Antibody variants against a bacterial Pleckstrin homology domain-containing protein

The target is a bacterial Pleckstrin homology domain-containing protein: MFKGIKIVGLVEETVGKNEERYGFLIQDNETVQLEYKTIRDMLILTNKRLISIDIQGLRGKKAEFFCLPYSKITAFAVETAGTFDLDAEFKIWASGLGELEYQFLKGTDVKKIATLLSSDL

The starting antibody Fv, numbered sequentially along each chain: VH: QVQLVQSGAEVKKPGASVKVSCKAFGYTFTEGTIHWVRQAPGQGLEWVGWISPRTGGTNYAQKFQGRVTMTRDTSISTAYMELSRLRSDDTAVYYCARRQDGLFELDIWGQGTMVTVSS VL: DIQMTQSPSSVSASVGDRVTIACRASESIVDFLNWYQQRPGKAPQLLIYAADALQSGVPSRFSGSGSGTDFTLTINSLQPEDFATYYCQQYLDTPRTFGGGTKLEIK

Predicted structure:
Amino acid sequence: MFKGIKIVGLVEETVGKNEERYGFLIQDNETVQLEYKTIRDMLILTNKRLISIDIQGLRGKKAEFFCLPYSKITAFAVETAGTFDLDAEFKIWASGLGELEYQFLKGTDVKKIATLLSSDL
Amino acid sequence: QVQLVQSGAEVKKPGASVKVSCKAFGYTFTEGTIHWVRQAPGQGLEWVGWISPRTGGTNYAQKFQGRVTMTRDTSISTAYMELSRLRSDDTAVYYCARRQDGLFELDIWGQGTMVTVSS
Amino acid sequence: DIQMTQSPSSVSASVGDRVTIACRASESIVDFLNWYQQRPGKAPQLLIYAADALQSGVPSRFSGSGSGTDFTLTINSLQPEDFATYYCQQYLDTPRTFGGGTKLEIK
């Protein structure tokens, strides 16, 4: 059974700053629109899909790339924990995959993500 | 055998430009990135930037922004680095090095190209 | 930018000695660290990636350790071919940055 994804501590980055980590996944007609990272993991939103990069395994020696086309998302939820002084939370559900959870550092404008996903749903 | 072969040494005057080539052998050129690293005589290694052969996308160290242009020609498996408005402190050996997709280390390096800038 | 500081800048040692080279990052890079060896007149060669993983073909007398900000490269029982300059490099964040190098010389 798919166990879901949970990434915490995401910080917004200038698009392309970390392209070395994800660029080989990006198709010729695909444009990265939002880029977030933790110390080790990444969340990339393109015009077509969400890409989670989870550097797991022994001491950062392996990476897992999870791709979710926007057309497969069934719902999403945004929780700001009541204020911008707290971490923002973004939850996404996809058919047969359960819940994906992304938590951002205080002050992150997660409305950009909601806007992007709403335009494709 | 996997290797990167670079163009020969160049001597330039201040204000000129230089274009160094890096040809890949023994692997699929578009399944990795090419990094450029330079080393001034008697000095350490300095990262210049990288290019994706598949997309043509680039990333340059801020020090070189506006003076460096990296390109590639996938039909001949060759990457290029052009550095303009040369000055004497650009004198260095310029290396190309491969990063394989999905990995992070620079595992194959070219032999280096000496660029000398002298008045 | 993440600054990488190597020490010592040079070390003299004899064949058979054990040598330890230090590398410190200005902020945590977890274990996103490579070690390279550069023999005189040659291109750098990868020795160690992910702080402690030996590249294929690298002798077991080389080892790496550390995480966070403090890392070491250890060479047990030096051989004549080990006299070279050693560089650490972080790859957690762009731009990639190298340490200043440690030159290992024969005593």
């Amino acid at each position: 059974m798919f166990k879901g994804i949970k990434i915490v501590g995401l910080v917004e980055e200038t698009v392309g700053k970390n392209e070395e980590r994800y660029g080989f996944l990006i198709q010729d007609n695909e444009t990265v629109q939002l880029e977030y990272k933790t110390i080790r993991d990444m969340l990339i939103l393109t015009n077509k899909r969400l890409i989670s990069i989870d550097i797991q395994g022994l001491r950062g020696k392996k990476a897992e790339f999870f791709c979710l086309p926007y057309s497969k998302i069934t719902a999403f939820a945004v929780e700001t924990a009541g204020t911008f002084d707290l971490d923002a939370e973004f939850k996404i559900w996809a058919s047969g995959l359960g819940e994906l959870e992304y938590q951002f550092l205080k002050g992150t404008d997660v409305k950009k993500i909601a806007t992007l996903l709403s335009s494709d749903l | 055998q996997v290797q990167l072969v670079q163009s020969g040494a160049e001597v330039k005057k201040p204000g000129a430009s230089v274009k160094v080539s890096c040809k890949a052998f023994g692997y699929t050129f578009t399944e990795g990135t090419i990094h450029w690293v330079r080393q001034a005589p008697g000095q350490g290694l300095e990262w210049v930037g990288w290019i994706s052969p598949r997309t043509g996308g680039t990333n340059y160290a801020q020090k070189f922004q506006g003076r460096v242009t990296m390109t590639r020609d996938t039909s001949i498996s060759t990457a290029y680095m052009e550095l303009s408005r040369l000055r004497s402190d650009d004198t260095a050996v310029y290396y190309c090095a491969r990063r394989q997709d999905g990995l992070f280390e620079l595992d194959i390096w070219g032999q280096g190209t000496m660029v000398t800038v002298s008045s | 930018d993440i600054q990488m500081t190597q020490s010592p800048s040079s070390v003299s040692a004899s064949v058979g000695d054990r040598v330890t080279i230090a590398c410190r990052a200005s902020e945590s890079i977890v274990d996103f660290l490579n070690w390279y060896q550069q023999r005189p007149g040659k291109a750098p060669q990868l020795l160690i990636y992910a702080a402690d993983a030996l590249q294929s073909g690298v002798p077991s007398r080389f080892s790496g350790s550390g995480s966070g900000t403090d890392f070491t490269l250890t060479i047990n029982s030096l051989q004549p071919e080990d006299f070279a300059t050693y560089y650490c490099q972080q790859y957690l964040d762009t731009p990639r940055t190298f340490g200043g190098g440690t030159k290992l010389e024969i005593k």

All structures and effects on binding described here come from computation, and none has been measured.

1. What happens with VH Asp101Pro and VL Tyr91Phe, when the aspartate rests against target Phe24 and the tyrosine's backbone hydrogen-bonds to target Arg21? The variant is predicted to bind more weakly, so the starting design remains the parent, the design on which the next round builds. The complex cannot be modelled reliably, which leaves the cause, and each replacement's share in it, unknown.

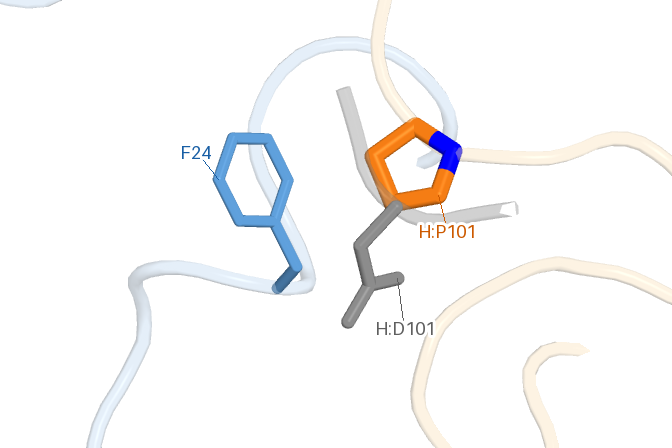
VH Asp101Pro beside target Phe24, with the old side chain gray, the new one orange and the target's residues blue. Throughout, dashed lines are the polar contacts of just the one model drawn; the description keeps to bonds found in a majority of the models.

2. VH Arg99 lies against target Glu20, forming a salt bridge and a hydrogen bond to its backbone, while VL Leu92 touches target Ile39 and bonds through its own backbone to target Arg21. How do VH Arg99Gln and VL Leu92Phe fare? Predicted binding is about the same, and the parent stays. Glutamine cannot keep the salt bridge, but without a dependable structure it is unclear whether anything compensates.

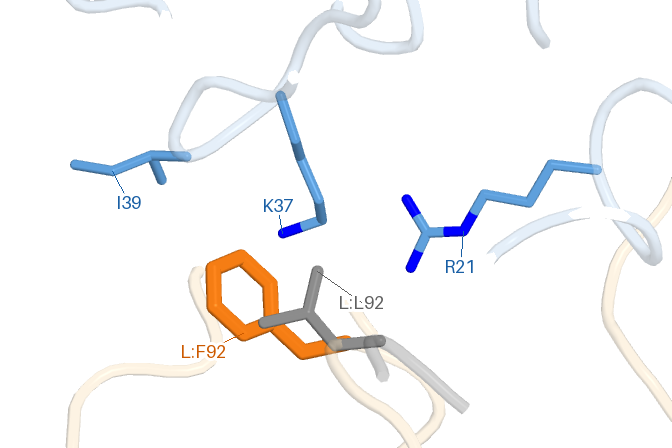
VL Leu92Phe with target Arg21, Lys37 and Ile39.

3. What follows from VH Arg54Met and VH Asp101Ile, where the arginine hydrogen-bonds to the backbone of target Gly23 and the aspartate meets target Phe24? The pair is computed to be unfavorable and is dropped. The new contacts are uncertain. Methionine's side chain cannot donate a hydrogen bond as arginine's does, which may account for part of the loss.

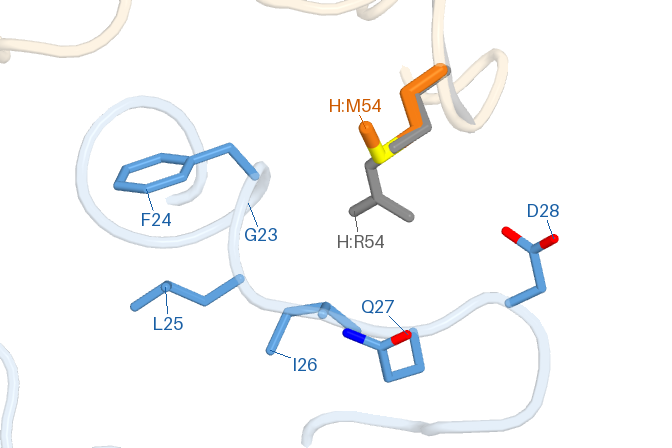
VH Arg54Met, laid onto the parent's pose, near target Gly23, Phe24, Leu25 and Ile26.

4. Does anything change when VH Asp101Pro, next to target Phe24, comes with VL Leu92Val, at the leucine that contacts target Arg21 and Ile39? The computed effect is roughly neutral, and neither replacement is kept. Proline still sits against Phe24, and valine preserves both the Ile39 contact and the backbone bond to Arg21. A bond made by the main chain can plausibly survive a modest change of side chain.

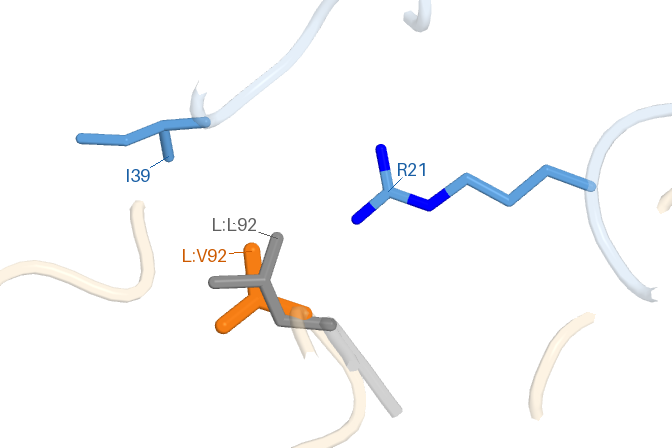
VL Leu92Val with target Arg21 and Ile39.

5. How does the design respond to VH Arg54Ile and VH Phe104Tyr, given that the arginine bonds to the backbone of target Gly23 and the phenylalanine leans on target Arg21? It is predicted to bind more weakly, leaving the parent in place. No trustworthy arrangement of the complex emerges. Isoleucine removes a hydrogen-bond donor and tyrosine adds a hydroxyl that needs room and a partner, so either could be responsible.

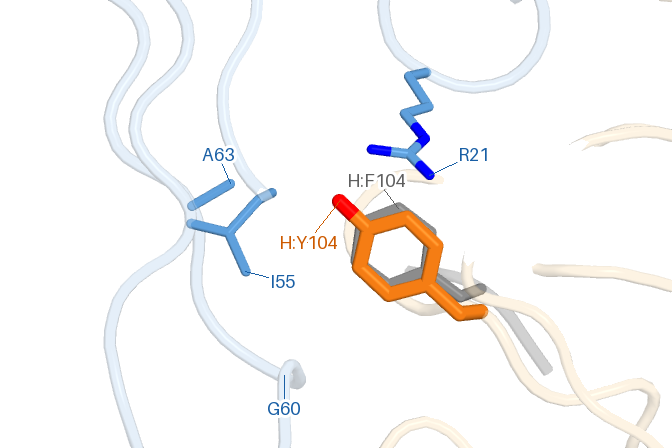
VH Phe104Tyr among target Arg21, Ile55, Gly60 and Ala63.

6. VL Asp31 forms a salt bridge with target Arg40 and touches target Arg59, while VL Asp93 sits near the like charge of target Glu13. What do VL Asp31Ser and VL Asp93Ser do? Together they are computed to be unfavorable and are set aside. The modelled geometry is uncertain, but losing the attraction at position 31 may cost more than easing the repulsion at position 93 returns.

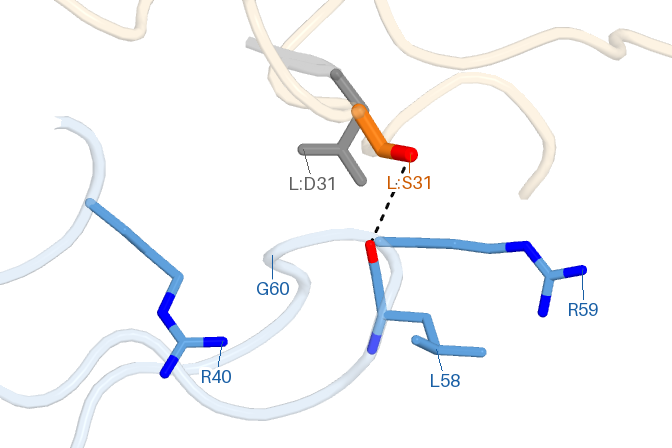
VL Asp31Ser with target Arg40, Leu58, Arg59 and Gly60.

7. What comes of VL Phe32Gln and VL Thr94Leu, where the ring lies against target Arg40 and Ile55 and the threonine only grazes target Lys17? Predicted binding is essentially unchanged, as is the parent. Glutamine makes only glancing contact with target Arg21 and Arg40, whereas leucine settles against Lys17. Packing gained at one site may offset packing lost at the other.

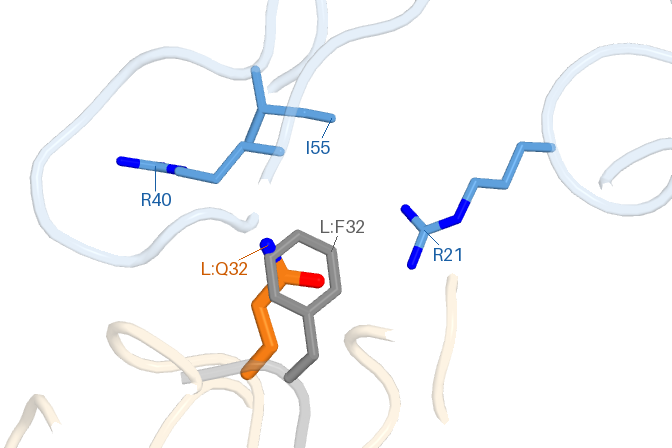
VL Phe32Gln with target Arg21, Arg40 and Ile55.

8. VH Ser52 has no lasting contact with the target, and VH Arg54 bonds to the backbone of target Gly23. What is the effect of VH Ser52Val with VH Arg54Asn, both in CDR-H2? The variant is predicted to bind far more tightly and becomes the parent. Valine packs against target Glu19 and Gly23, while asparagine hydrogen-bonds to the backbone of target Gly23 and Ile26 and rests on target Phe24. Nearby, VH Thr33 gains packing and VH Trp50 a hydrogen bond with target Glu20, and VH Thr55 meets Ile26. A short polar side chain beside a compact nonpolar one probably lets the loop sit closer, though the credit cannot be divided.

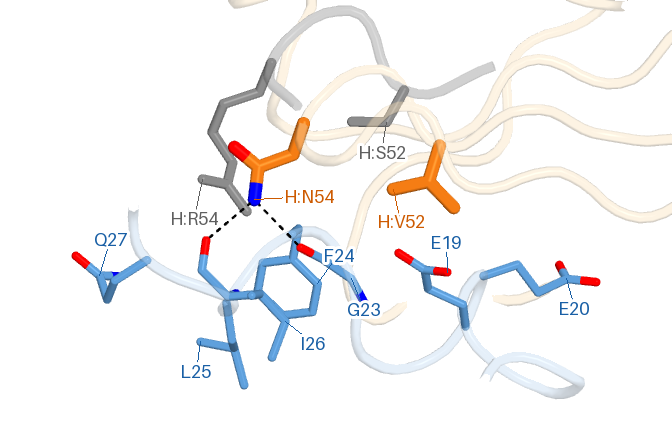
VH Arg54Asn and VH Ser52Val with target Glu19, Glu20, Gly23, Phe24 and Ile26.

9. In this parent, VH Asp101 makes no consistent target contact and VH Leu103 lies against target Lys61. How do VH Asp101Pro and VH Leu103Arg, both in CDR-H3, compare? They are computed to be favorable, and both are carried forward. Proline packs against target Phe24 and Phe65, and arginine hydrogen-bonds to the backbone of Lys61. VL Phe32 also reaches target Ile39, although VH Trp50 loses its bond to target Glu20. Proline's nonpolar ring may suit the aromatic patch, but it brought no predicted gain in rounds 1 and 4, so any benefit seems to depend on the surrounding residues.

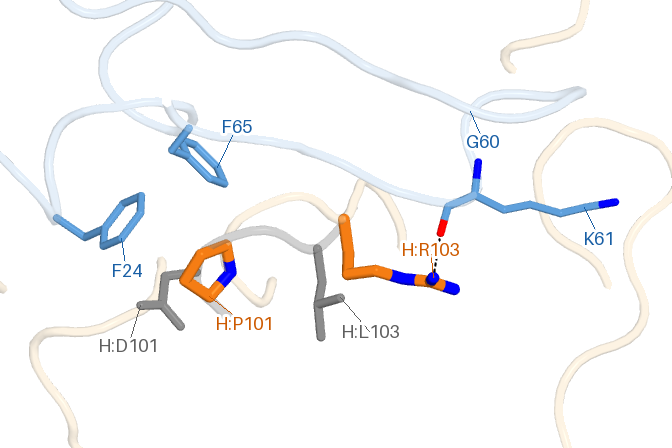
VH Leu103Arg and VH Asp101Pro with target Phe24, Gly60, Lys61 and Phe65.

10. What about VH Pro101Leu and VH Phe104Trp, with the proline touching target Phe24 and Phe65 and the phenylalanine touching target Arg21 and Ile55? Binding is predicted to be weaker, and the parent is retained. Leucine keeps Phe24 but loses Phe65, and tryptophan finds no new partner. VL Phe32 slips off target Ile39, while hydrogen bonds appear from VH Trp50 to target Glu20 and from the VL Leu92 backbone to Arg21. The larger side chains may disturb the fit more than those bonds repay.

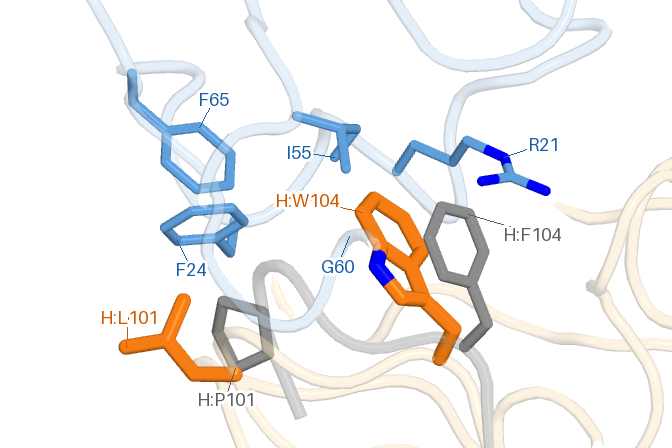
VH Phe104Trp and VH Pro101Leu with target Arg21, Phe24, Ile55 and Phe65.

11. VH Thr33 and VH Arg99 both press on target Glu20 and bond to its backbone, and the arginine also pairs with its charge. Where do VH Thr33Arg and VH Arg99Phe lead? The variant is predicted to bind far more weakly and is discarded. It yields no reliable model of the complex. Since losing Arg99 was tolerated in round 2, the missing salt bridge may not be the whole story, and crowding around Glu20 is a plausible further cause.

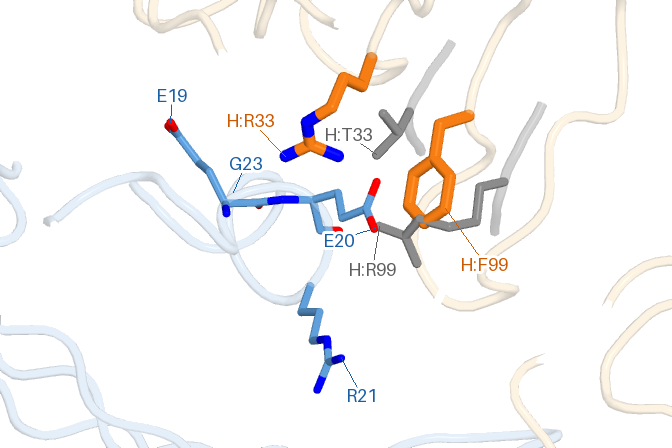
VH Thr33Arg and VH Arg99Phe with target Glu19, Glu20, Arg21 and Gly23.

12. What results from VH Arg103Gln and VL Tyr91Asp, when the arginine bonds to the backbone of target Lys61 and the tyrosine now has no stable target contact? The pair is computed to be favorable and gives the new parent. Glutamine packs against Lys61, while the aspartate has no steady partner on the target either. VH Phe104 and VL Phe32 both gain contact with target Leu58, and VH Trp50 regains its bond to target Glu20. A more negative binder may suit a surface bearing target Arg21, Arg40, Arg59 and Lys61, though neither replacement is tested alone.

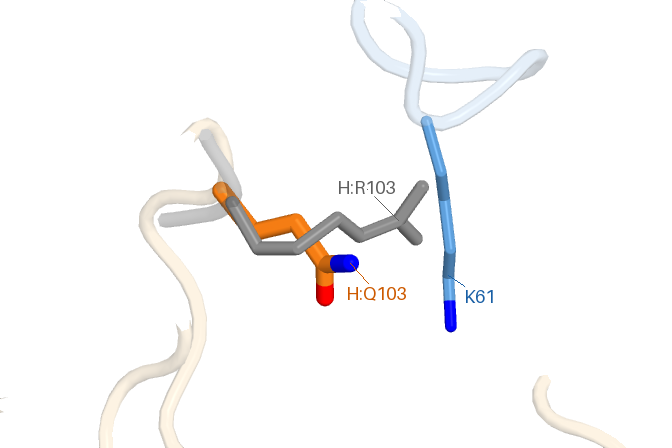
VH Arg103Gln beside target Lys61.

13. VH Asn54 now hydrogen-bonds to the backbone of target Gly23, Phe24 and Ile26, and VL Asp31 forms salt bridges with target Arg40 and Arg59. How do VH Asn54Ile and VL Asp31Leu perform? They are computed to be strongly unfavorable, so the parent stands. Isoleucine lies against Gly23 and Phe24 without bonding to them, and leucine merely brushes target Leu58 and Arg59. Both aromatic contacts with Leu58 go, as does a bond from VL Tyr49 to the Arg59 backbone. Some packing appears elsewhere, but it probably cannot make up for the lost polar interactions.

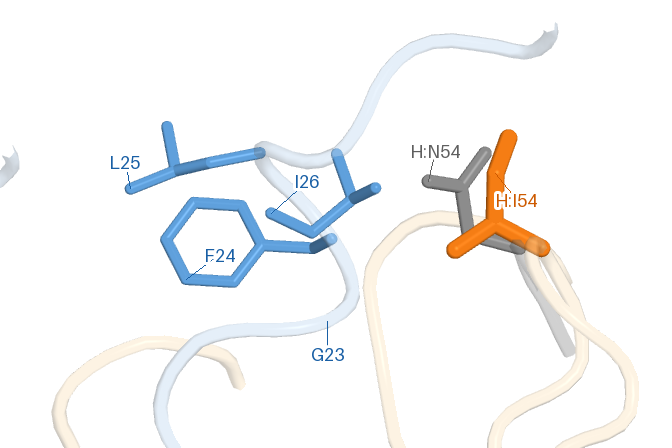
VH Asn54Ile with target Gly23, Phe24, Leu25 and Ile26.

14. What do VH Val52Ala and VL Asp52Arg bring, where the valine sits against target Glu19, Glu20 and Gly23 and the aspartate forms a salt bridge with target Arg59? The variant is predicted to bind more weakly and is not kept. Alanine hardly reaches Glu19, and arginine finds no regular partner. VH Thr33 loses its bond to the Glu20 backbone, and the aromatic contacts with target Leu58 disappear. Likely causes are a gap left by the smaller side chain and a positive charge placed near Arg59.

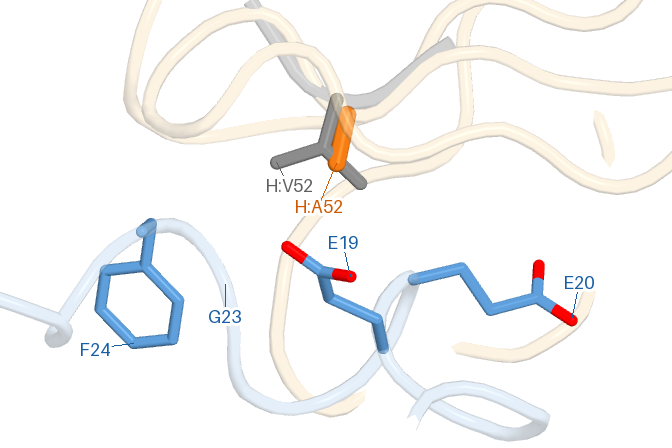
VH Val52Ala with target Glu19, Glu20, Gly23 and Phe24.

15. VH Thr30 only skims target Phe24, while VH Asn54 bonds to the target backbone at Gly23, Phe24 and Ile26. What happens with VH Thr30Leu and VH Asn54Phe? The combination is computed to be unfavorable, and the parent continues. Leucine stays just as peripheral, and phenylalanine covers the asparagine's partners without the hydrogen bonds. VL Asp93 gains a salt bridge to target Lys17 and VL Val30 meets target Ile39, but VL Asp31 loses its bridge to target Arg59, and VH Thr55 and VH Phe104 lose packing. This stretch of target backbone seems to prefer a polar partner.

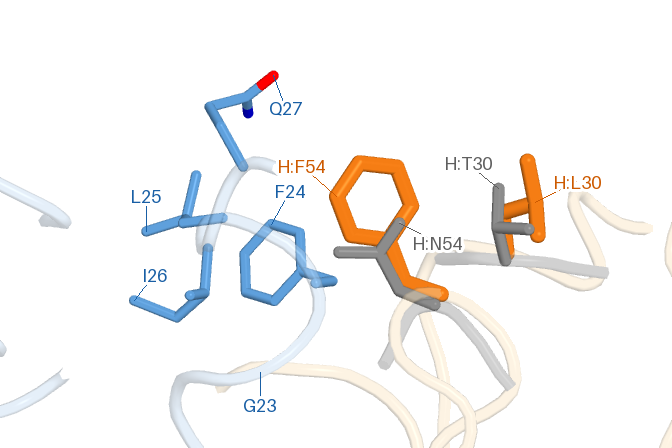
VH Asn54Phe and VH Thr30Leu with target Gly23, Phe24, Leu25 and Ile26.

16. How do VH Val52Ser and VL Arg96Tyr fare, given that the valine contacts target Glu19, Glu20 and Gly23 and the arginine forms a salt bridge with Glu20? The variant is predicted to bind more weakly, and neither replacement is adopted. Serine makes only faint contact, while tyrosine packs against Glu20 and offers a neutral hydrogen bond in place of the charge pair. Other VH contacts form, including a bond from VH Asn59 to the backbone of target Lys17, but the VH Thr33 bond and the aromatic contacts with target Leu58 vanish as in round 14. That shared pattern suggests that valine's bulk helps seat the binder, although the lost salt bridge may also matter.

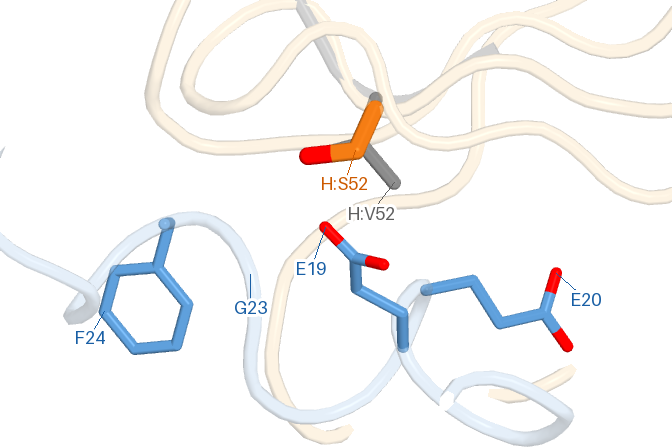
VH Val52Ser with target Glu19, Glu20, Gly23 and Phe24.

The best design overall is the parent from round 12, which is predicted to bind far more tightly than the start and has a confidently modelled interface. Relative to the start, it carries VH Ser52Val, VH Arg54Asn, VH Asp101Pro, VH Leu103Gln and VL Tyr91Asp.

Its sequence is: VH: QVQLVQSGAEVKKPGASVKVSCKAFGYTFTEGTIHWVRQAPGQGLEWVGWIVPNTGGTNYAQKFQGRVTMTRDTSISTAYMELSRLRSDDTAVYYCARRQPGQFELDIWGQGTMVTVSS VL: DIQMTQSPSSVSASVGDRVTIACRASESIVDFLNWYQQRPGKAPQLLIYAADALQSGVPSRFSGSGSGTDFTLTINSLQPEDFATYYCQQDLDTPRTFGGGTKLEIK

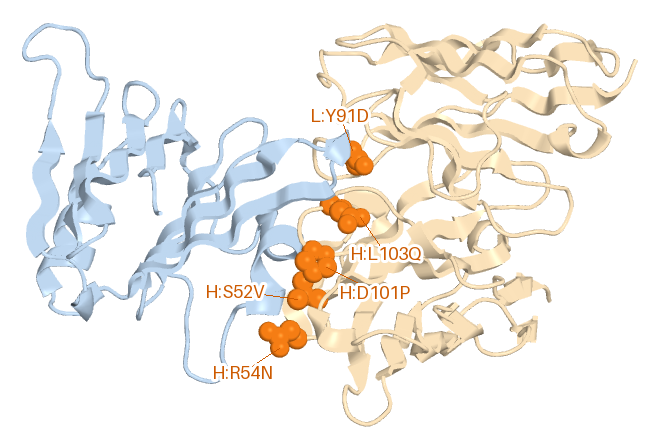
The whole final complex, with the target pale blue, the binder pale orange and the side chains that differ from the start as orange spheres.

Against this target, the predictions favor a close fit along the helix bearing target Glu19, Glu20, Gly23 and Phe24. Glu20 is surrounded by VH Thr33, His35, Trp50 and Arg99 together with VL Arg96, which supply hydrogen bonds, packing and positive charge. Beside them, the largest predicted gain comes with a compact nonpolar valine at VH 52 and an asparagine at VH 54 that bonds to the target backbone.

Elsewhere, the predictions favor nonpolar packing and complementary charge. VH Pro101 meets target Phe24, VH Phe104 lies against target Arg21, Ile55 and Leu58, and VL Phe32 covers target Ile39, Arg40 and Leu58. Acidic side chains answer the target's basic patch: VL Asp31 pairs with Arg40 and Arg59, VL Asp52 with Arg59, and VH Glu105 with Lys61, which the neutral VH Gln103 also touches.

The predictions disfavor hydrophobic residues at VH 54, smaller ones at VH 52, larger rings at VH 104, bulky replacements at VH 33 and 99 together, and loss of the negative charge at VL 31 or VL 52. Because every round changes two residues, these preferences are inferences, best supported where different pairings point the same way.